The target is a STAS/SEC14 domain-containing protein from Hyphobacterium: MASGANVTFRVDKSIIDLPGIFQACLLGSNDYRVSIENAQTLVRRFSTAPLNGVILDYSGCTLGHTMQQYNDIAATFGDGLPDGLPFAYVFNEKQVAHVLFMTRLLTGKSLQARAFPSMEEAHAWIIPAAGLYRENREQAA

The starting binder is a nanobody, numbered sequentially along its chain: QVQLVESGGGLVQAGGSLRLSCAASGFSFSSKAVYWYRQAPGKEREWVAAIHSSGSRKEYADSVKGRFTISRDNAKNTVYLQMNSLKPEDTAVYYCYVNRLRSYWGQGTQVTVSA

Structure prediction before any mutation:
């Protein structure tokens, strides 16, 4: 149960309609429990409709999880999301080591994970990647 | 060829128990979380439970907490849902679900709980 009304953390969510990309901007203090709950919610969203990519913009929040906590978050995404799904992190300069560690973990879990210093660069990569992913998914059906 | 097969459904009186199984062929569950969903007549499919690849992390919908237990046996490539203290409201077709190269659903197994 989230008590986010009194917490400085929030998530601004949207869908990029073509080719179906989930985008979230995470703001404020992002603690471990909230990160796990958000990851579980995202994974379950795929059961109602297929999405072809995920963008998580962490540049407006703090990243301070332990290595085990990052492993747990990455396992939640990797265990639950489809293989090969394009997955982009957006980060600020203080987060480079954290997001590189996460993209390695996600890649080891068969996601197509990359990190970008801006949303503009993430869009430039993920829109074509998600389009190709969608085509491959439809052909495999 | 990936296939998920649910079994163990049936008719049971309220208060009774059933154990559902979901067996996979064509791939291993060992790297993926497995989910149980259910769909009652005229209602949308709803999430029931999830078990992570490690087997130690489990999640349940509020409506089944304390009554249902999810487990996995990686050697048998099978996930189980133990359903205790069953209520008529648990009547539904139960599906297992996994994401691999794509999303896979089993064909479902009917659970009917009579008053």
């Amino acid at each position: 149960m989230a008590s986010g009304a009194n917490v400085t953390f929030r998530v601004d969510k949207s869908i990029i309609d073509l080719p179906g990309i989930f985008q979230a901007c995470l703001l404020g203090s992002n603690d471990y429990r909230v990160s796990i709950e958000n990851a579980q919610t995202l994974v379950r969203r795929f059961s109602t409709a297929p999405l072809n990519g995920v963008i998580l913009d962490y540049s407006g929040c703090t990243l301070g999880h332990t290595m085990q906590q990052y492993n747990d978050i990455a396992a939640t995404f990797g265990d639950g999301l489809p293989d090969g799904l394009p997955f982009a992190y957006v980060f600020n300069e203080k987060q480079v080591a954290h997001v590189l560690f996460m993209t390695r973990l996600l890649t080891g879990k068969s996601l197509q994970a990359r990190a970008f210093p801006s949303m503009e660069e993430a869009h430039a990569w993920i829109i074509p990647a998600a389009g190709l992913y969608r085509e491959n998914r439809e052909q495999a059906a | 060829q990936v296939q998920l097969v649910e079994s163990g459904g049936g008719l049971v009186q309220a208060g009774g128990s059933l154990r559902l199984s979901c067996a996979a062929s064509g791939f291993s569950f060992s790297s993926k979380a497995v989910y149980w969903y259910r769909q009652a007549p005229g209602k949308e499919r709803e999430w029931v439970a999830a078990i992570h690849s490690s087997g130690s992390r489990k999640e349940y919908a509020d409506s089944v907490k304390g009554r249902f237990t999810i487990s996995r046996d990686n050697a048998k490539n099978t996930v189980y849902l133990q359903m205790n203290s069953l209520k008529p409201e648990d009547t539904a077709v139960y599906y297992c679900y996994v994401n691999r190269l794509r999303s896979y659903w089993g064909q479902g197994t009917q659970v009917t709980v009579s008053a």

The site on the target spans helical residues from Gln40 to Ser47 and Thr76 to Gly80, the loop from Leu81 to Asp83, and Ala141. The binder's CDR1 and CDR2 loops meet around target Asp79, while its CDR3 and framework reach target Ser47. All structures and changes in binding described here are computed predictions, not measurements.

Every mutation is in the binder. Each mutant is made from, and compared with, the baseline, meaning the best design so far.

## Positions 33 and 99

Would Ala33 to Gly with Asn99 to Leu compromise the binder's hold? Yes, it is predicted to do so severely.

The mutant cannot be placed reliably. In the baseline, CDR1's Ala33 lies against target Asp79, their backbones hydrogen-bonded, and CDR3's Asn99 bonds to the backbone of target Gly80. Glycine adds flexibility and leucine's side chain cannot hydrogen-bond, so either could be responsible.

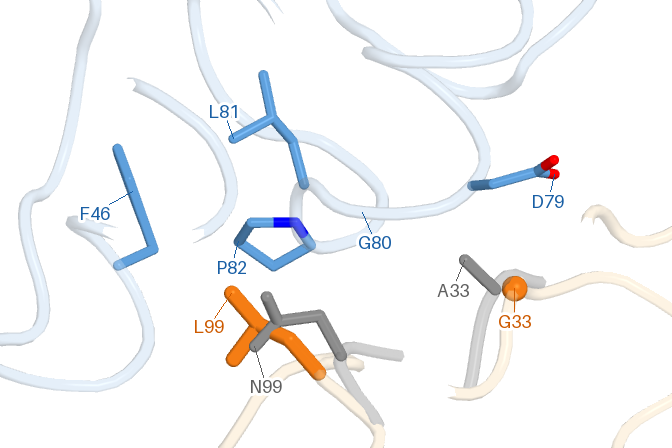
Asn99 to Leu and Ala33 to Gly near target Asp79 and Gly80, with old side chains gray, new ones orange and target residues blue. Dashes in these pictures mark polar contacts in a single prediction; only those that persist from model to model count as bonds in the text.

## Positions 97 and 101

With Tyr97 to Glu and Leu101 to Ile, both in CDR3, is binding tightened or loosened? Loosened, going by the prediction.

Tyr97 hydrogen-bonds to the backbone of target Phe46 and Ser47, whereas glutamate reaches only Ser47. Ile101 gains contact with target Tyr133, Arg137 and Ala140, so losing the aromatic ring at 97 seems the likelier cost.

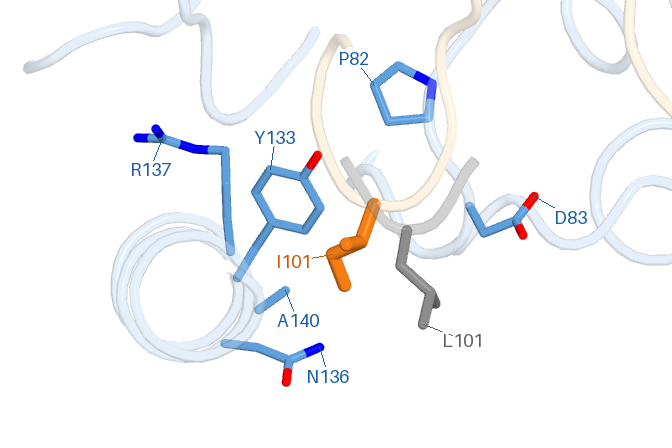
Leu101 to Ile, with target Tyr133, Arg137 and Ala140.

## Positions 99 and 103

What is the consequence of Asn99 to Asp with Ser103 to Asn? Greatly reduced predicted binding.

No trustworthy complex emerges. Aspartate lacks the amide hydrogens that Asn99 can offer the backbone of target Gly80, and brings negative charge near target Asp79. That is a plausible cause, though the mutation at CDR3's Ser103, which only grazes target Phe46, may contribute.

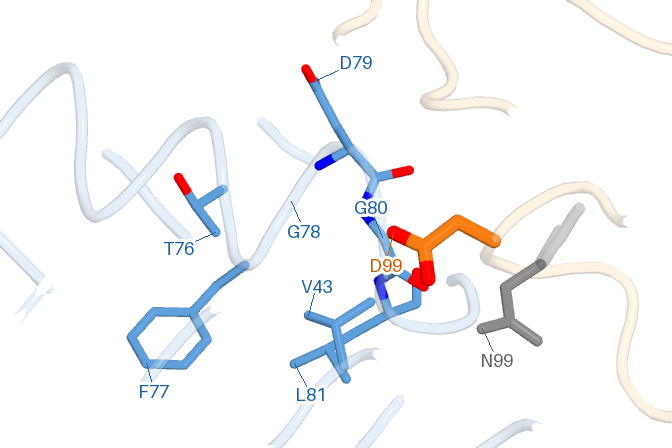
Asn99 to Asp, laid onto the baseline's pose, near target Asp79 and Gly80.

## Position 52

What would you expect His52 to Tyr to do to binding? Probably strengthen it.

This CDR2 histidine rests against target Thr76. Tyrosine also covers target Ala75 and Asp79, suggesting that a larger ring fits this helix face better. The mutant becomes the baseline.

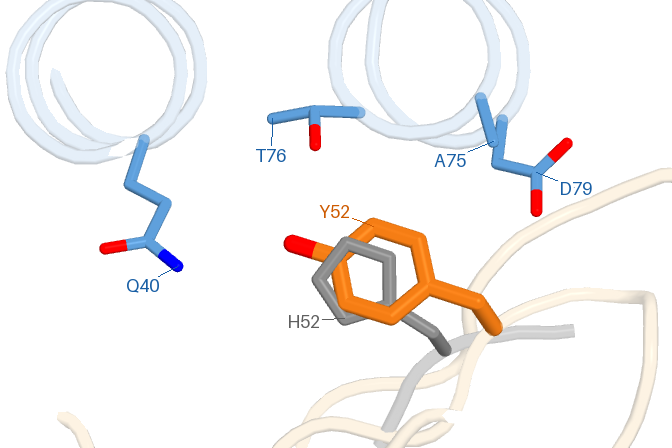
His52 to Tyr, with target Ala75, Thr76 and Asp79.

## Positions 31 and 102

Does binding survive Ser31 to Thr and Arg102 to His intact? Yes, and it is predicted to improve.

Either residue at 31, in CDR1, just brushes target Asp79. In CDR3, Arg102 hardly reaches target Ala141, while histidine settles against target Arg137 and Ala140. A mostly neutral ring may suit an arginine neighbour better, although the mutations are not separated here. Both are carried forward.

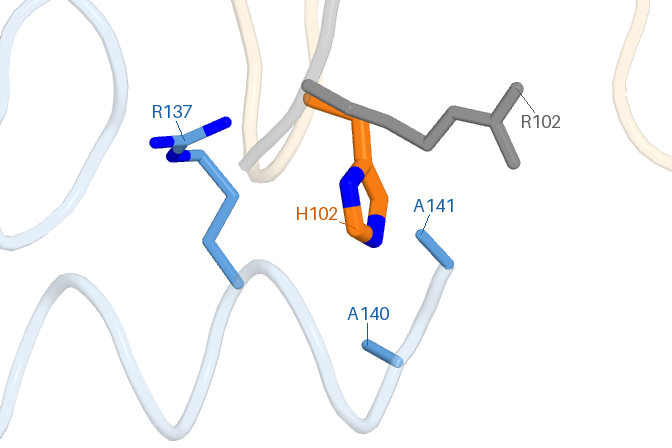
Arg102 to His, with target Arg137, Ala140 and Ala141.

## Positions 57 and 99

Would Arg57 to Ile with Asn99 to Gly weaken the hold on the target? Very likely, and by a large margin.

The model finds no dependable binding position. CDR2's Arg57 hydrogen-bonds to target Thr76 and the Asp72 backbone, which isoleucine's side chain cannot do. Glycine removes the amide that bonds to target Gly80. A third poor result involving Asn99 raises suspicion, but each includes another mutation.

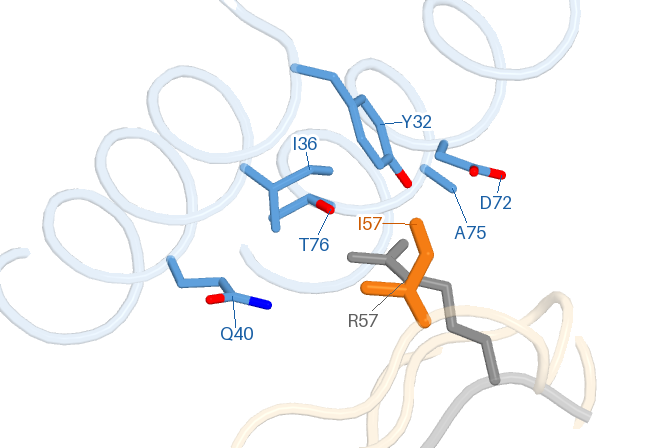
Arg57 to Ile, with target Asp72, Ala75 and Thr76.

## Positions 35 and 52

Do Tyr35 to Trp and Tyr52 to Arg tighten binding or loosen it? They loosen it sharply, by the look of the model.

The mutant's placement is uncertain. CDR1's Tyr35 fits against target Val43 and Gly80, where tryptophan may be too bulky. Arginine at 52 gives up the ring covering target Ala75, Thr76 and Asp79, and could be equally responsible.

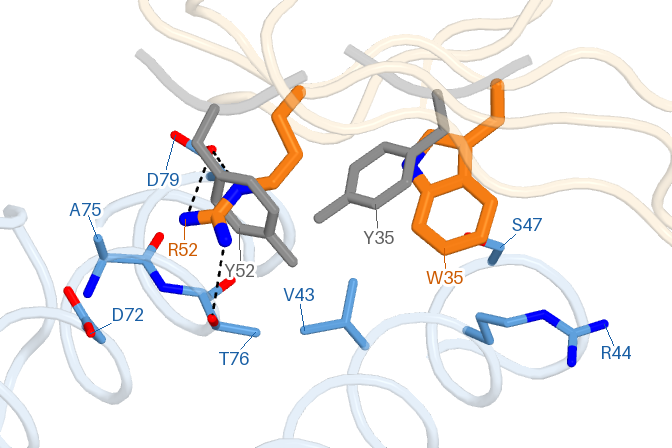
Tyr52 to Arg and Tyr35 to Trp, with target Val43, Thr76 and Asp79.

## Positions 32 and 35

How would you summarise the effect of Lys32 to Arg with Tyr35 to Asp? Much weaker binding is expected.

In CDR1, Arg32 keeps lysine's salt bridge to target Asp83 and adds a hydrogen bond to the target's Asp79 backbone. Asp35 loses target Val43 and Gly80 and only skims Arg44, while binder Arg100 loses its backbone bond to target Asp83. Replacing a ring with a small charged group probably does the damage.

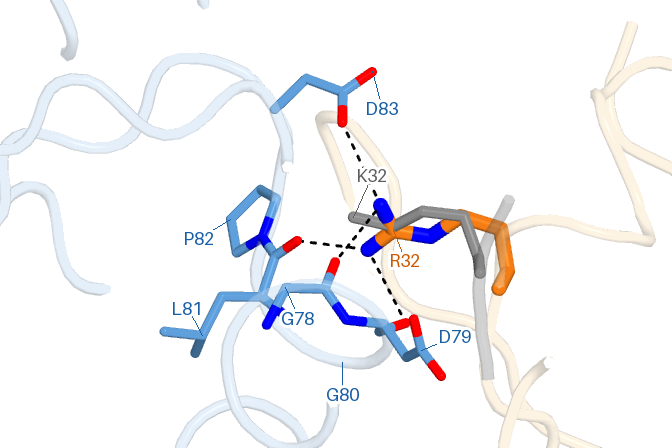
Lys32 to Arg, with the target stretch from Gly78 to Asp83.

## Positions 32 and 100

What should Lys32 to Arg with Arg100 to Leu do to binding strength? Probably increase it.

Arg32 again bonds to the backbone of target Gly78, Asp79 and Leu81 and pairs with Asp83. In CDR3, Leu100 gives up arginine's salt bridge and backbone bond to target Asp83 and scarcely meets Pro82. However, binder Asn99 now touches target Phe46, and Leu101 lies against target Tyr133 and Arg137, so the loop may be better seated. Both mutations join the baseline.

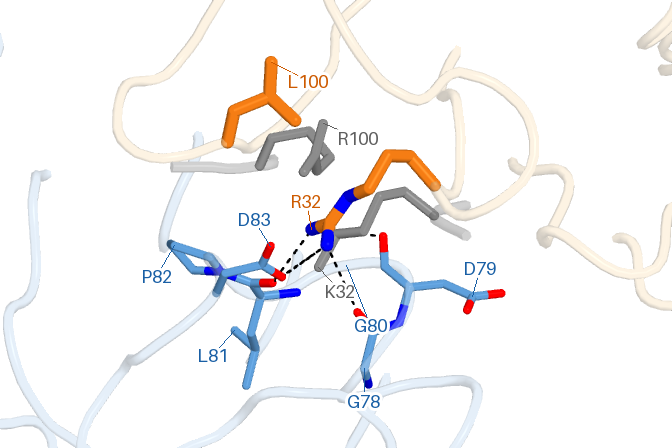
Lys32 to Arg and Arg100 to Leu, with target Asp79, Pro82 and Asp83.

## Positions 53 and 57

Does binding come through Ser53 to Ile and Arg57 to Ser intact? No, it is predicted to weaken greatly.

No convincing arrangement is found. CDR2's Ser53 hydrogen-bonds to target Asp79 through both backbone and hydroxyl, and isoleucine swaps that hydroxyl for nonpolar bulk. Serine at 57 may also be too short to reach target Asp72 and Thr76.

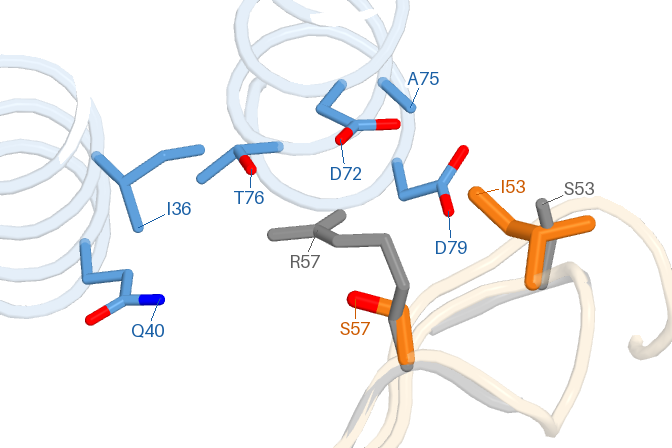
Ser53 to Ile and Arg57 to Ser, laid onto the baseline's pose, with target Asp72, Thr76 and Asp79.

## Positions 52 and 101

Would Tyr52 to Asp with Leu101 to Tyr compromise the hold? Yes, it likely would.

Asp52 loses the ring's contact with target Thr76 and puts a negative charge beside target Asp79. Binder Arg57 trades its bond to target Thr76 for a salt bridge with Asp72. Tyr101 keeps leucine's partners, target Tyr133 and Arg137, so repulsion at 52 is the more evident explanation.

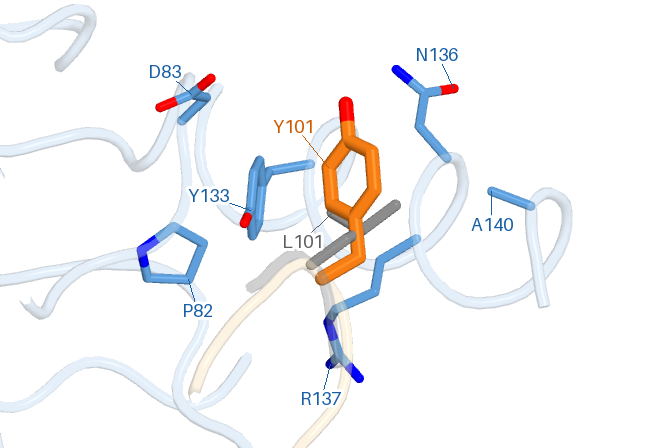
Leu101 to Tyr, with target Tyr133 and Arg137.

## Position 101

With Leu101 to Asp, is binding tighter or looser? Looser, according to the prediction.

Leucine nestles against target Tyr133 and Arg137. Aspartate keeps only faint contact with Arg137 and forms no salt bridge, and binder Asn99 loses target Phe46. This single mutation suggests that nonpolar surface matters more here than opposite charge.

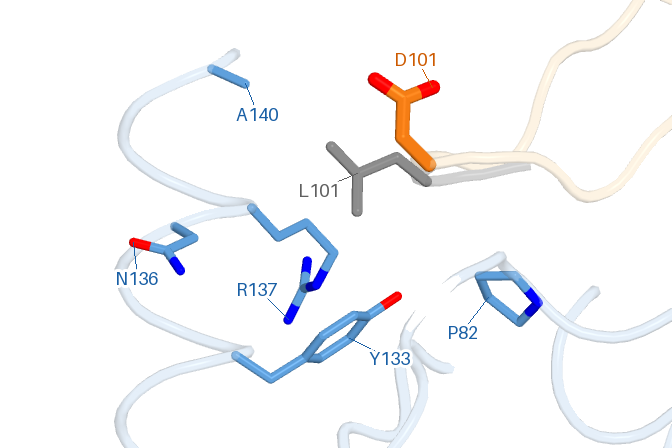
Leu101 to Asp, with target Tyr133 and Arg137.

## Positions 57 and 103

What is the outcome for Arg57 to Met with Ser103 to Gln? Enhanced binding, as modelled.

Met57 gives up the hydrogen bond to target Thr76 but lies along Asp72, Ala75 and Thr76, as a long, flexible side chain can. Gln103 exchanges serine's bond to the target's Phe46 backbone for contact with Pro50. Either gain in packing could explain the result, and both mutations are kept.

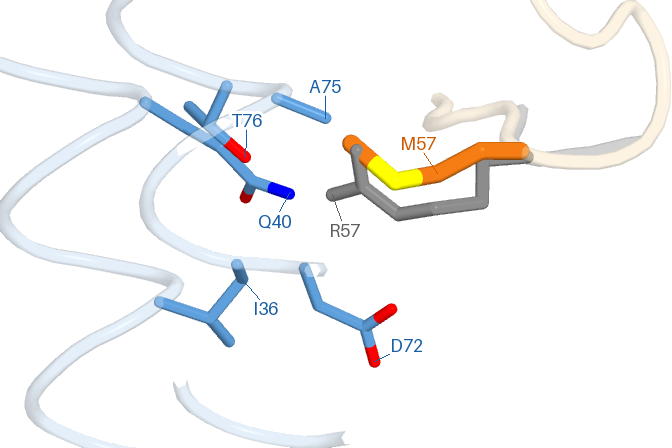
Arg57 to Met, with target Asp72, Ala75 and Thr76.

## Positions 97 and 101 again

What would you expect from Tyr97 to Glu with Leu101 to Tyr? Probably far weaker binding.

Tyr101 extends its contact to target Asn136 and Ala140 and bonds to the Arg137 backbone. Glu97 still hydrogen-bonds to target Ser47, though no longer to its backbone, and binder Met57 loses target Asp72. The contacts hardly explain so large a drop, but both Glu97 mutants fare poorly.

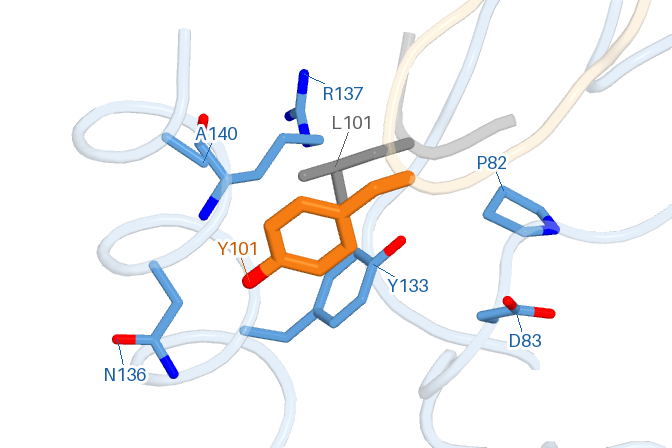
Leu101 to Tyr, with target Tyr133, Asn136, Arg137 and Ala140.

## Positions 32 and 52

Does binding withstand Arg32 to Met and Tyr52 to Pro? No, a steep decline is predicted.

The complex cannot be modelled with confidence. Methionine cannot reproduce Arg32's salt bridge to target Asp83 or its bonds to the Asp79 and Leu81 backbone. Proline removes the ring over target Thr76 and Asp79 and may distort CDR2. Either loss could suffice.

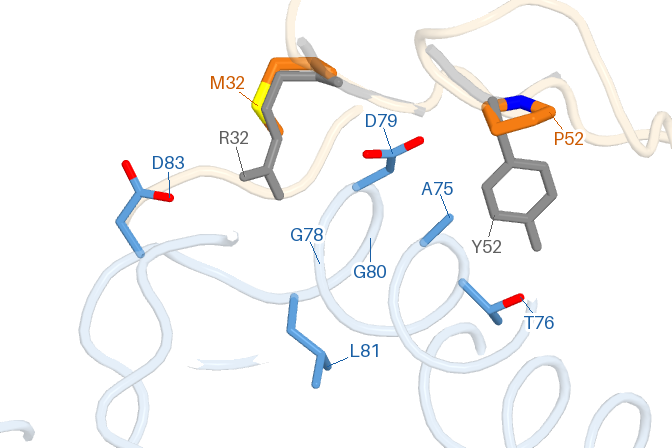
Arg32 to Met and Tyr52 to Pro, laid onto the baseline's pose, with target Thr76, Asp79 and Asp83.

## Positions 53 and 101

Would Ser53 to Val with Leu101 to Tyr undermine the hold? Yes, it is expected to suffer badly.

This mutant has no reliable placement. Earlier Tyr101 mutants lose ground but still dock against target Tyr133 and Arg137, which points towards valine. Like isoleucine, it is branched and lacks the hydroxyl that Ser53 offers target Asp79.

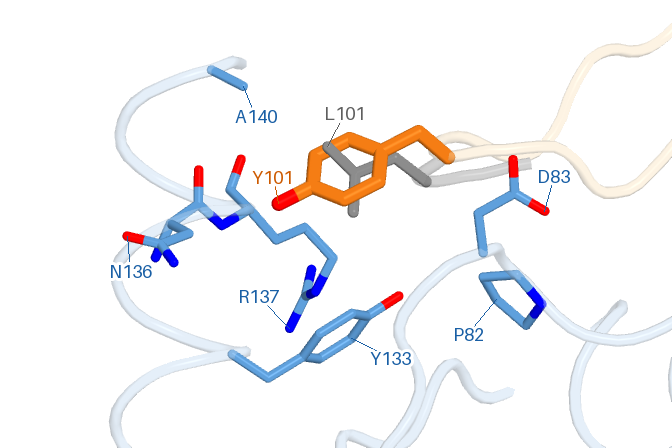
Leu101 to Tyr, with target Pro82, Tyr133 and Arg137.

## Positions 31 and 32

With Thr31 to Ser and Arg32 to Lys, is binding tightened or loosened? Seemingly neither; the prediction is about the same.

Both mutations restore starting residues. Ser31 remains marginal to target Asp79, and Lys32 loses the bond to that residue's backbone but keeps target Leu81 and Asp83. This suggests that His102 and Leu100 drive the earlier paired gains. The baseline stays unchanged.

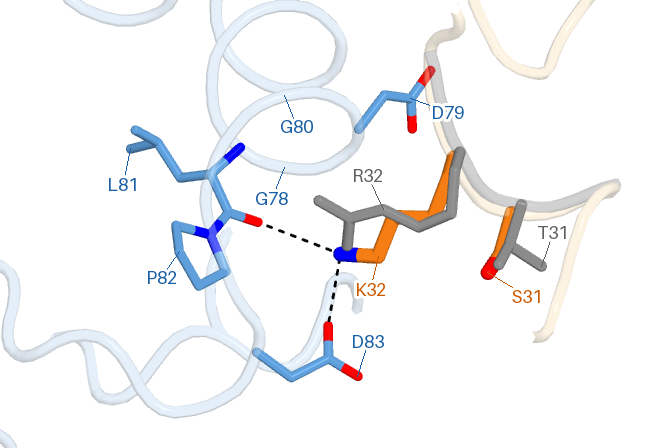
Arg32 to Lys and Thr31 to Ser, with target Asp79, Leu81 and Asp83.

## The resulting design

The best design carries Ser31 to Thr, Lys32 to Arg, His52 to Tyr, Arg57 to Met, Arg100 to Leu, Arg102 to His and Ser103 to Gln. It is predicted to bind far better than the start, with a confidently modelled interface.

Its sequence is: QVQLVESGGGLVQAGGSLRLSCAASGFSFSTRAVYWYRQAPGKEREWVAAIYSSGSMKEYADSVKGRFTISRDNAKNTVYLQMNSLKPEDTAVYYCYVNLLHQYWGQGTQVTVSA

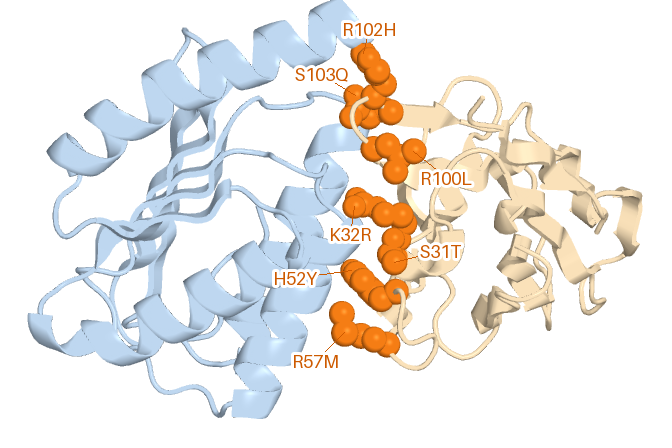
The whole final complex, with the target pale blue, the binder pale orange and side chains that differ from the start as orange spheres.

## What this target wants

The predictions favor precise polar contacts around the target's Asp79 to Asp83 stretch. These come from the binder's Ala33 backbone, a small hydroxyl at 53, an amide at 99 and a positive charge at 32, where lysine and arginine appear interchangeable.

Around that centre, they favor close packing. Binder Tyr52 and Met57 cover the helix bearing target Thr76, while Tyr35, Tyr37, Trp47, Tyr97 and Trp105 meet target Val43, Arg44 and Ser47. Leu101 and His102 suit the region around target Arg137, and Gln103 reaches target Pro50. Position 100 need not keep its salt bridge.

The predictions argue against acidic residues at binder positions 35, 52, 97, 99 and 101, branched nonpolar residues at 53, and replacing Asn99 or the interface tyrosines that were tested. Most of these warnings rest on paired mutations; only the cost of Asp101 and the benefit of Tyr52 are seen in isolation.